An aspartate flanked by two glutamates, forming an acidic row along one strand, marked the site on the target, an N-acetyltransferase domain-containing protein. Variants of a helical, 83-residue minibinder were ranked against this site, each made from the running best and compared with it. All structures and effects on binding described here were computed, and none was measured.

Target sequence: MIIIKFKETDTEEIVSLFYETVHSVNLKDYSQEHLDIWAPKDEKEFKTKSWKKSLGQNITLVAKVNDKVVGFIDLTLNGHLDRLYVHKDYQGQGIASALVNSLESEAKKIKILEIDTEASITAKPFFERRGYKTVCLQTVERKGVKLTNYQMVKKIVL

Starting binder sequence: HPLTPAEELRLAPARFQLKRIARKFFAALLDAITDGELAAKVRAQLREVFAAIALAENPRQYREAEALFRRYQREYQHIIDNN

Here is the predicted structure of the unmutated complex.
């Protein structure tokens, strides 16, 4: 496994990874109705376009095994950890930990003092083990469905 | 003097929300800017605001960070409005 910087040509594989992981891994913590709002299957092409732009503007790292994207993470320049996903078939191999470690190293280089994120129920224990603290529970509503996540923060020691 | 953990919990939701508001504003602003030198200046000001929020350990420091953001918001709102 290697961790490298995002290239625009990675975008389709990243979006496919996101859809596959949400609709498989996150099913154990969320209803199918919830997942359909989180990753709407009919919006994949639009999401590919929008994510190409956002991943290119952010600090985005990609984990690869044999040239396959097995995970990705991104950080806005203002310290928001926006996305962290590991391929459904590569769970439990330390990939998420390696991605977060690399991202926090990048944050230090640009003097970001605090990382915040909105963690899924699935991801919350992972972030807690890495020193992120829950600030509060957040509920947003889309198409009449309540989407719940945890606002979490970690102070970065420079 | 740093806050106790209990005091930090009361301030942390406020800081989180201020960051969300500021993030939306600066994203809209940077989308509206075409001048690369201005964009670089705005990105530096964005980092300054987020550092001030992160360093706010009491309500007074929080209000100072918010005032800094509101000053930039007032300075640049016309760019968003004219786009």
């Amino acid at each position: 496994m290697i961790i490298i910087k995002f290239k625009e040509t990675d975008t389709e594989e990243i979006v496919s990874l996101f859809y596959e992981t949400v609709h498989s891994v996150n099913l154990k913590d969320y209803s199918q109705e919830h997942l359909d709002i989180w990753a709407p299957k009919d919006e994949k092409e639009f999401k590919t376009k929008s994510w190409k732009k956002s991943l290119g503007q952010n600090i985005t790292l990609v984990a690869k095994v044999n040239d396959k994207v097995v995970g990705f993470i991104d950080l806005t320049l203002n310290g928001h950890l926006d996305r962290l996903y590991v391929h459904k078939d590569y769970q439990g191999q330390g990939i998420a930990s390696a991605l977060v470690n690399s991202l926090e190293s990048e944050a230090k280089k640009i003097k970001i003092l605090e990382i915040d994120t909105e963690a899924s129920i699935t991801a919350k224990p992972f972030f807690e083990r890495r020193g992120y603290k829950t600030v509060c529970l957040q509920t947003v509503e889309r198409k009449g469905v309540k989407l719940t996540n945890y606002q979490m923060v970690k102070k970065i020691v420079l | 003097h740093p806050l106790t953990p209990a005091e930090e919990l009361r301030l942390a939701p406020a800081r989180f929300q201020l960051k969300r508001i500021a993030r939306k504003f600066f994203a809209a602003l940077l989308d509206a800017i075409t001048d690369g030198e201005l964009a670089a200046k705005v990105r530096a000001q964005l980092r300054e605001v987020f550092a001030a929020i992160a360093l706010a350990e009491n309500p007074r420091q929080y209000r100072e960070a918010e005032a800094l953001f509101r000053r930039y918001q007032r300075e640049y709102q016309h760019i968003i409005d004219n786009n």

In the starting model, binder helix 1 met the acidic row (E114, D116 and E118) with R15, K19, R20 and R23, while its A12, P13 and F16 rested on the target's strands. Binder helix 2 lay mainly against the target's loop residues N78 and L113.

Step 1, R47K, was predicted to be neutral. The arginine, on helix 2, had no stable partner on the target, and the lysine only grazed target I110. Binder A54 lost its contact with target E114 at no evident cost, and the starting design remained the running best.

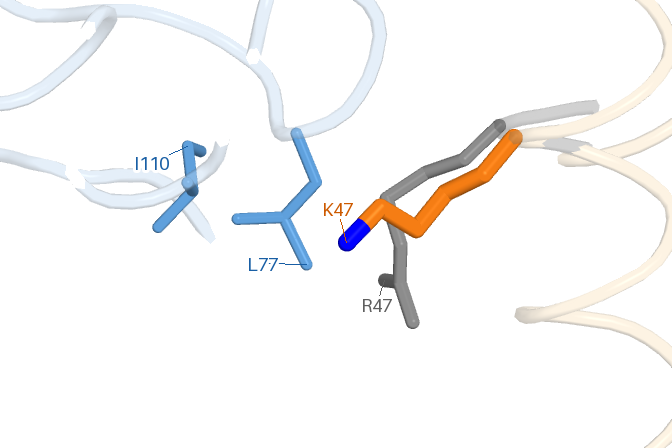
R47K is shown with the old side chain in gray, the new one in orange, and target L77 and I110 in blue. Only one of the repeated predictions is pictured each time, with dashes for its possible hydrogen bonds; the description keeps to bonds found in a majority of the models.

Step 2, R15V, gave a poorer predicted binder. Binder R15 had formed a salt bridge with target E114, although it also lay near the like charge of target K155. The variant could not be placed reliably on the target. A short, uncharged valine cannot make that bridge, which suggested that the attraction outweighed the nearby repulsion.

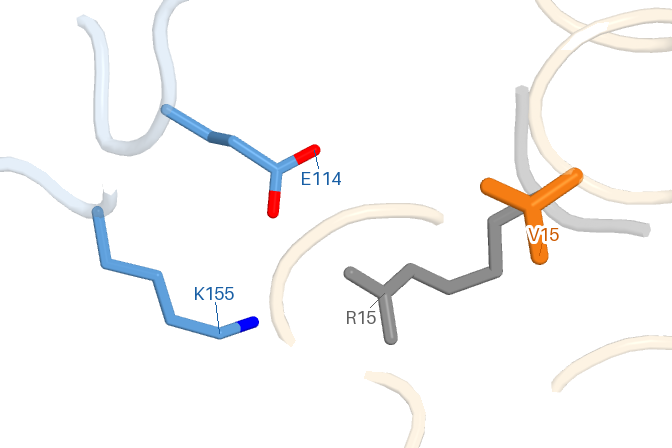
R15V is shown beside target E114 and K155.

In step 3, F50L+L55Q was predicted to bind worse. On helix 2, F50 had rested against target N78 and L55 against target L113, but the variant's binding mode was uncertain. Removing an aromatic ring and making a leucine polar may both have loosened this packing, although their effects could not be separated.

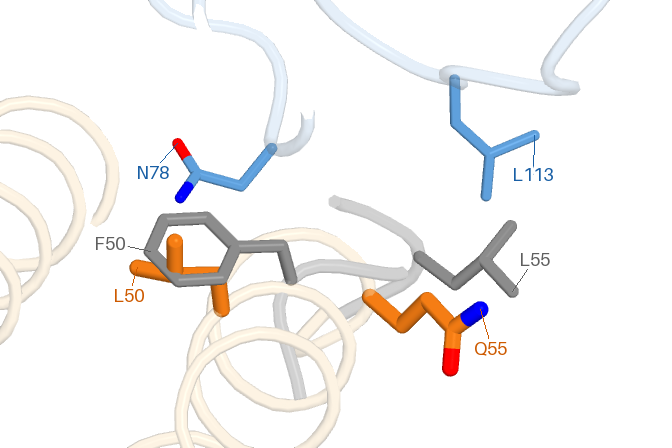
F50L+L55Q is shown with target N78 and L113.

Step 4, L9A+F50Y, was expected to bind about as well as the running best. Position 9 made no lasting target contact with either side chain, and tyrosine lay against target N78 as phenylalanine had. Binder R23 gained contact with target T76 but lost its hydrogen bond to N78, while binder L46 and A54 slipped off target N78 and E114, respectively. Neither mutation was kept.

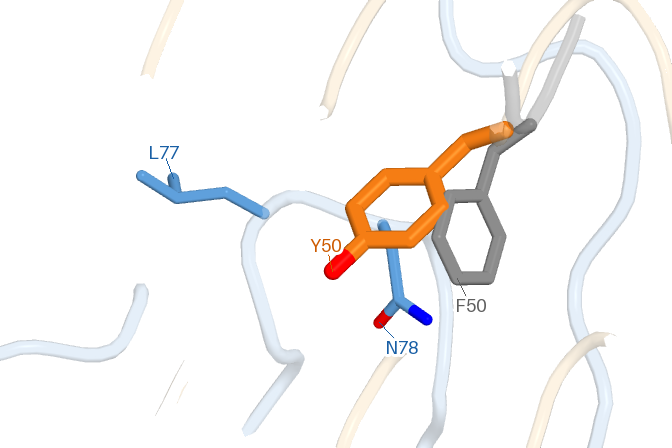
F50Y is shown next to target L77 and N78.

With A51D in step 5, the design was expected to be a much stronger binder. The alanine, on helix 2, had only brushed target L113, whereas the aspartate packed against it. Binder R47 also gained a hydrogen bond to the backbone of target I110, and binder A54 lost contact with target E114. The larger side chain may have filled a gap, and its charge may have helped orient R47, one helical turn away. This variant became the running best.

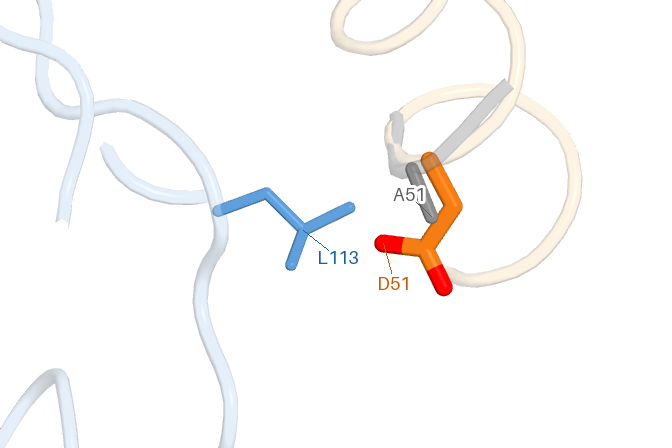
A51D is shown with target L113.

Step 6, R23N, was predicted to be strongly deleterious. Binder R23 had tied two parts of the target together, forming a salt bridge with D116 on the strand while lying against loop residues N78 and H80 and hydrogen bonding to N78. The shorter, neutral asparagine kept only the hydrogen bond. A new bond from the backbone of binder A54 to target K155 apparently did not compensate.

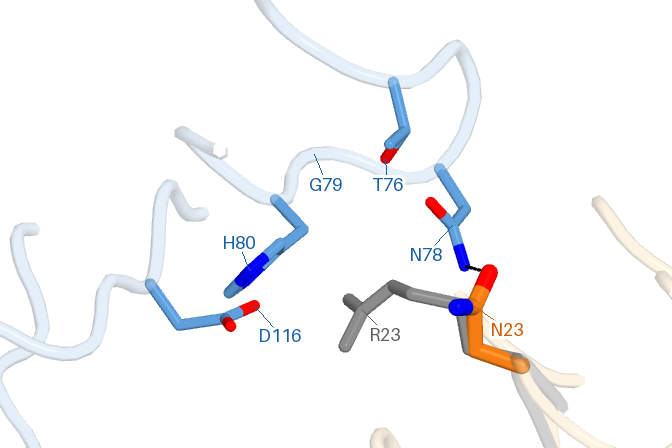
R23N is shown among target T76, N78, G79, H80 and D116.

K19E+A54G, in step 7, made a far poorer predicted binder, with no dependable model of the complex. Binder K19 had paired with target E114 and D116, and binder A54 had touched target L113. A glutamate would probably be repelled by those acids, and glycine both removes a methyl group and tends to destabilize helices, so either mutation could have contributed.

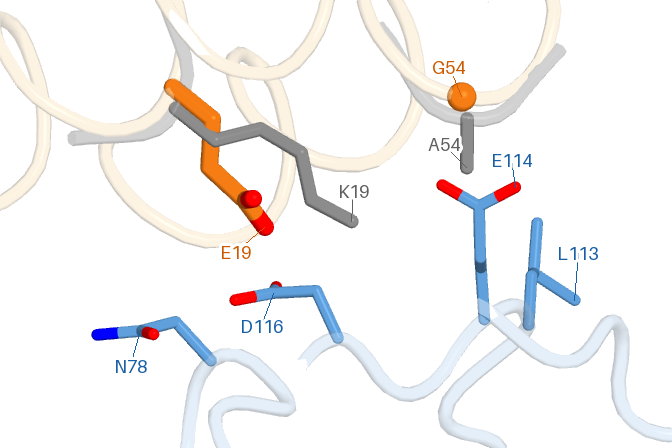
K19E+A54G is laid onto the earlier design's pose, with target N78, L113, E114 and D116.

In step 8, F16W was predicted to bind worse. Tryptophan covered the same target residues as phenylalanine, namely D116, E118, Q151 and V153, and binder A54 regained contact with target E114. These contacts did not explain the decline, although the larger ring may have fitted the strand surface less comfortably.

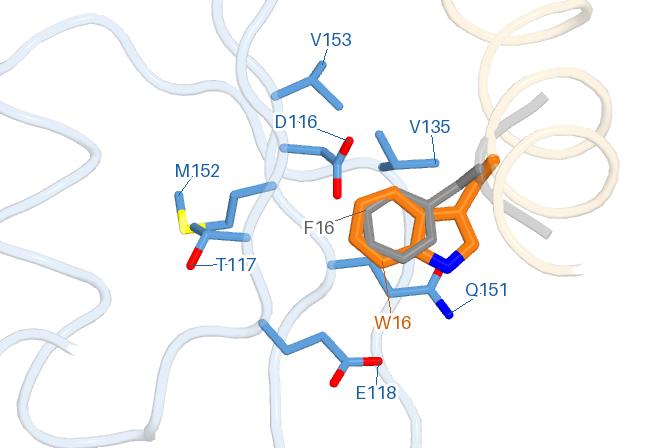
F16W is shown with target residues including D116, E118, V135, Q151 and V153.

Step 9, R23H, was expected to yield a much weaker binder. Histidine preserved the hydrogen bond and packing with target N78, but gave up the contact with target H80 and the salt bridge to D116. Being shorter than arginine and mostly uncharged at neutral pH, it was presumably unable to engage the loop and the acidic strand together.

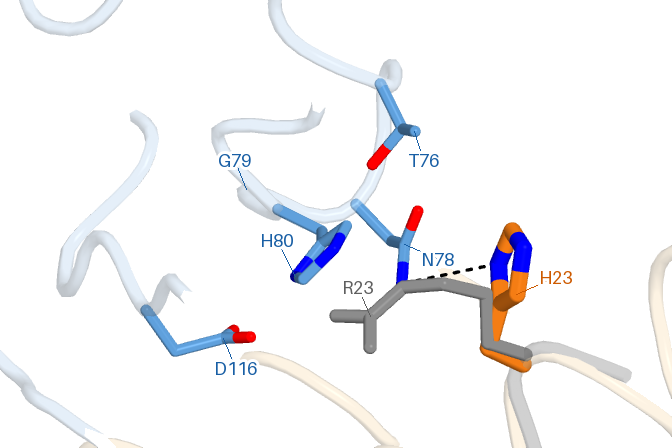
R23H is shown with target T76, N78, G79, H80 and D116.

R47A+H78Y was predicted to be deleterious in step 10. In the running best, binder R47 donated hydrogen bonds to the backbone of target I110 and K111, which an alanine side chain cannot do. Binder position 78, on helix 3, had no persistent target contact before or after. The lost hydrogen bonds were therefore the likelier cause, though neither mutation was tested alone.

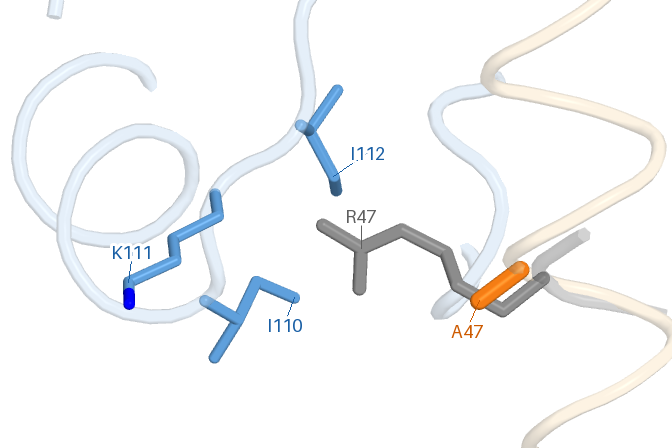
R47A is shown near target I110, K111 and I112.

Step 11, P13W, produced a poorer predicted binder. The proline had sat against target V135, whereas tryptophan lay on C136. Further along helix 1, F16 and R20 both lost contact with target E118, and R20 also lost its hydrogen bond to target Q138. The bulky ring may thus have nudged this stretch of helix out of position.

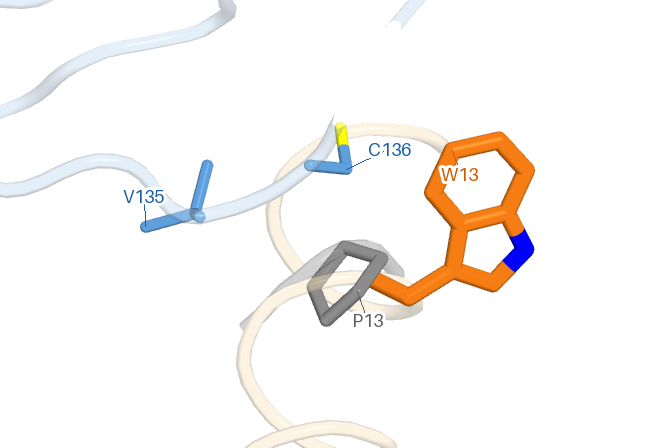
P13W is shown beside target V135 and C136.

In step 12, R23K+F50Y was predicted to bind far worse, and its position on the target was uncertain. Lysine keeps the positive charge but lacks the flat, branched end of arginine, which had engaged target N78, H80 and D116 at once. F50Y, also facing N78, had been tolerated in step 4, so R23K was the more probable cause, although the two backgrounds differed.

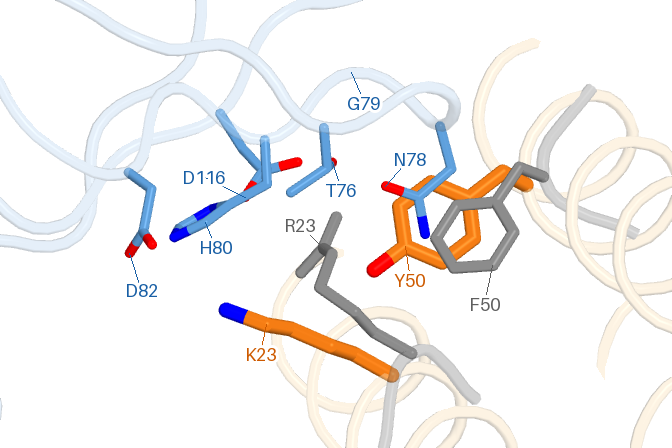
R23K+F50Y is shown with target T76, N78, G79, H80, D82 and D116.

Step 13, L46D, was predicted to be beneficial. The leucine, on helix 2, had simply leaned on target N78. Aspartate maintained that contact and added a hydrogen bond, and binder R47 also came to rest against N78. A carboxylate can accept a hydrogen bond from an amide, which plausibly made it a better partner for this polar loop. L46D joined A51D in the running best.

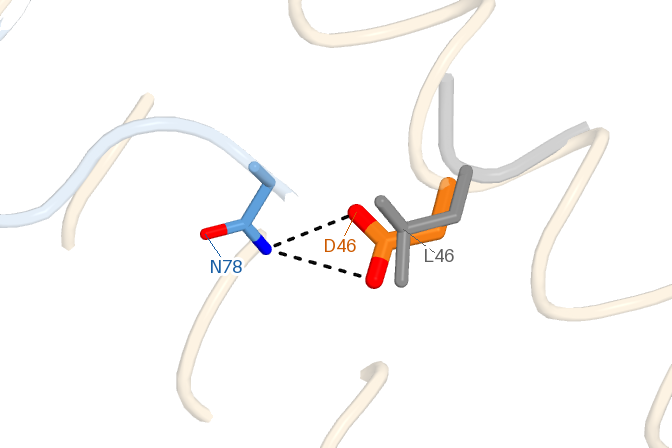
L46D is shown next to target N78.

K19R+A54E, in step 14, was expected to be a far weaker binder. No reliable complex emerged, so the fate of the salt bridges from binder K19 to target E114 and D116 was unknown. Arginine conserves the charge but changes its geometry, while glutamate would add bulk where binder A54 had met target L113, close to the acidic E114. Either change could have been responsible.

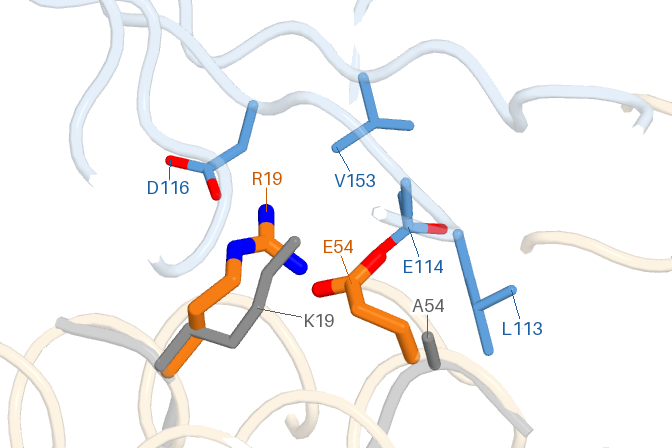
K19R+A54E is laid onto the earlier design's pose, with target L113, E114, D116 and V153.

Step 15, R20A+R23G, was predicted to be highly deleterious. Binder R20 had formed a salt bridge with target E118 and a hydrogen bond with Q138, while binder R23 had engaged target N78, H80 and D116. The variant could not be positioned with confidence, consistent with the removal of much of the positive charge facing the acidic row. Glycine may also have loosened helix 1.

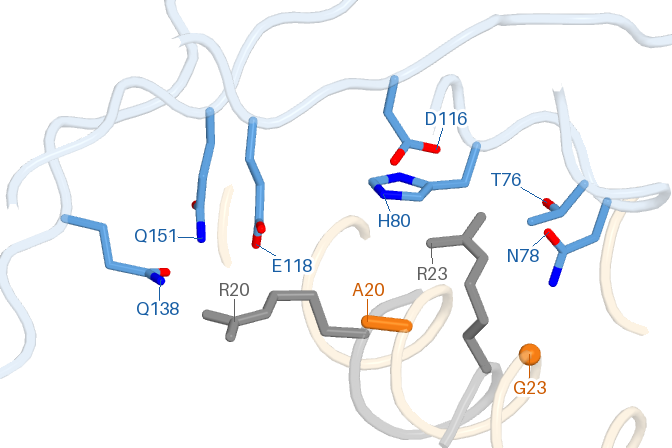
R20A+R23G is shown with target T76, N78, H80, D116, E118, Q138 and Q151.

In step 16, P13K+R47K was predicted to bind far better. Binder K13 lay across both target V135 and C136, where proline had reached only V135. Binder K47 kept the hydrogen bond to the backbone of target K111 but relinquished I110 and N78, and binder R23 gained packing and a hydrogen bond to the backbone at target N78. The flexible lysine at position 13 may have extended the interface without the disturbance seen with tryptophan. R47K had been neutral in step 1, but in a different background, so the gain could be assigned only to the pair. Both mutations were carried forward.

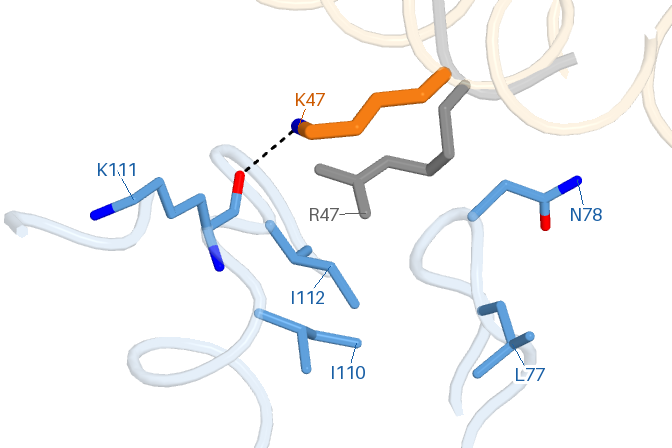
R47K is shown with target L77, N78, I110, K111 and I112.

Step 17, R23A, gave a poorer predicted binder. Alanine scarcely reached target N78, and the arginine's hydrogen bonds there were lost along with its contacts to target H80 and D116. Binder R20 also lost its bond to target Q138, and binder D46 its packing on N78. The contacts did not explain why the penalty was milder than with asparagine or histidine, which had been tested in an earlier background.

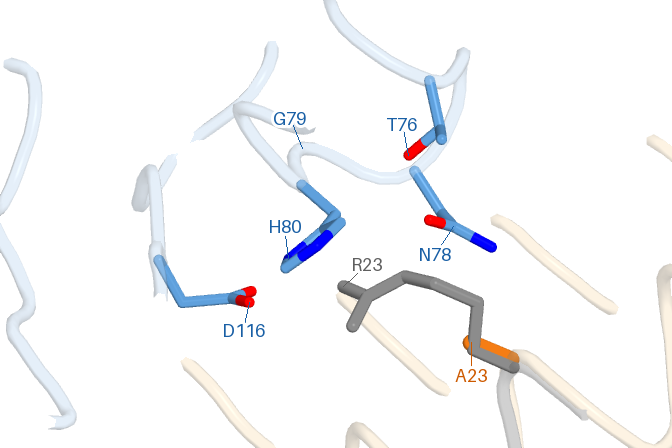
R23A is shown among target T76, N78, G79, H80 and D116.

R23K+F50L, in step 18, was expected to be a much weaker binder, and no trustworthy arrangement of the complex was obtained. Binder R23 and F50 had both pressed against target N78, with R23 also bridging to target D116. Replacing both planar groups may have undone the fit around that loop, although neither mutation was examined in isolation.

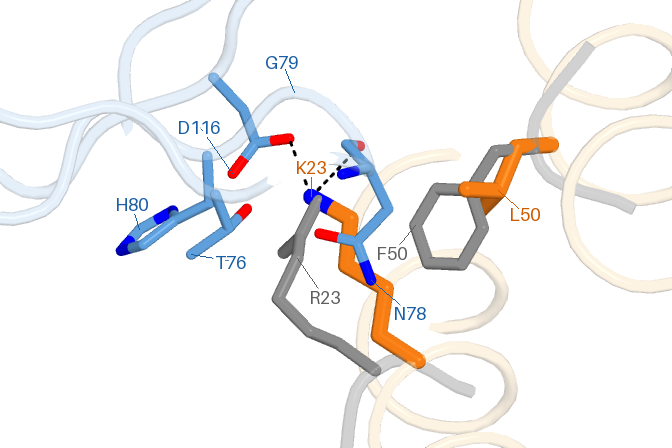
R23K+F50L is shown with target T76, N78, G79, H80 and D116.

The best design overall was that of step 16, which carried P13K+L46D+R47K+A51D. It was predicted to bind far better than the starting design, and its interface was modelled with confidence.

Final binder sequence: HPLTPAEELRLAKARFQLKRIARKFFAALLDAITDGELAAKVRAQDKEVFDAIALAENPRQYREAEALFRRYQREYQHIIDNN

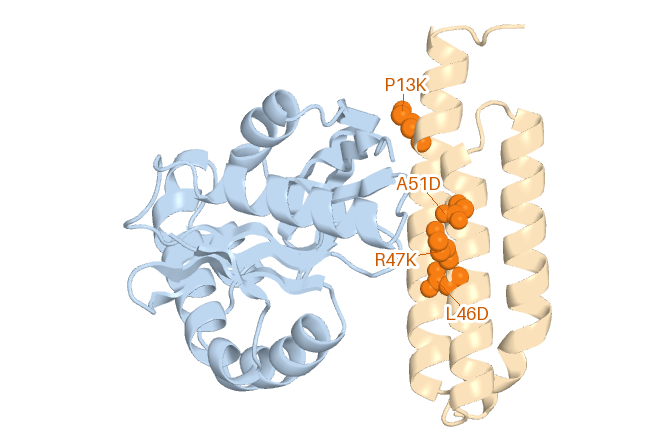
The whole final complex is shown with the target in pale blue, the binder in pale orange, and the side chains that differ from the start as orange spheres.

Taken together, the predictions favored a basic helix 1 along the target's acidic row, with binder R15 facing E114, K19 facing E114 and D116, and R20 facing E118. Arginine at binder position 23, linking target D116 to the N78 loop, outranked every variant that replaced it. On the neighboring strand surface, phenylalanine was preferred to tryptophan at binder position 16, and a flexible lysine at 13 was favored in combination with K47. On helix 2, the models favored aspartate at 46 and an aromatic ring at 50 against target N78, a long hydrogen bond donor at 47 for the backbone around target K111, and aspartate at 51, alanine at 54 and leucine at 55 around target L113. They argued against removing or reversing the positive charges that met the acidic row, placing tryptophan at 13 or 16, and assuming that lysine and arginine were interchangeable at 19 or 23.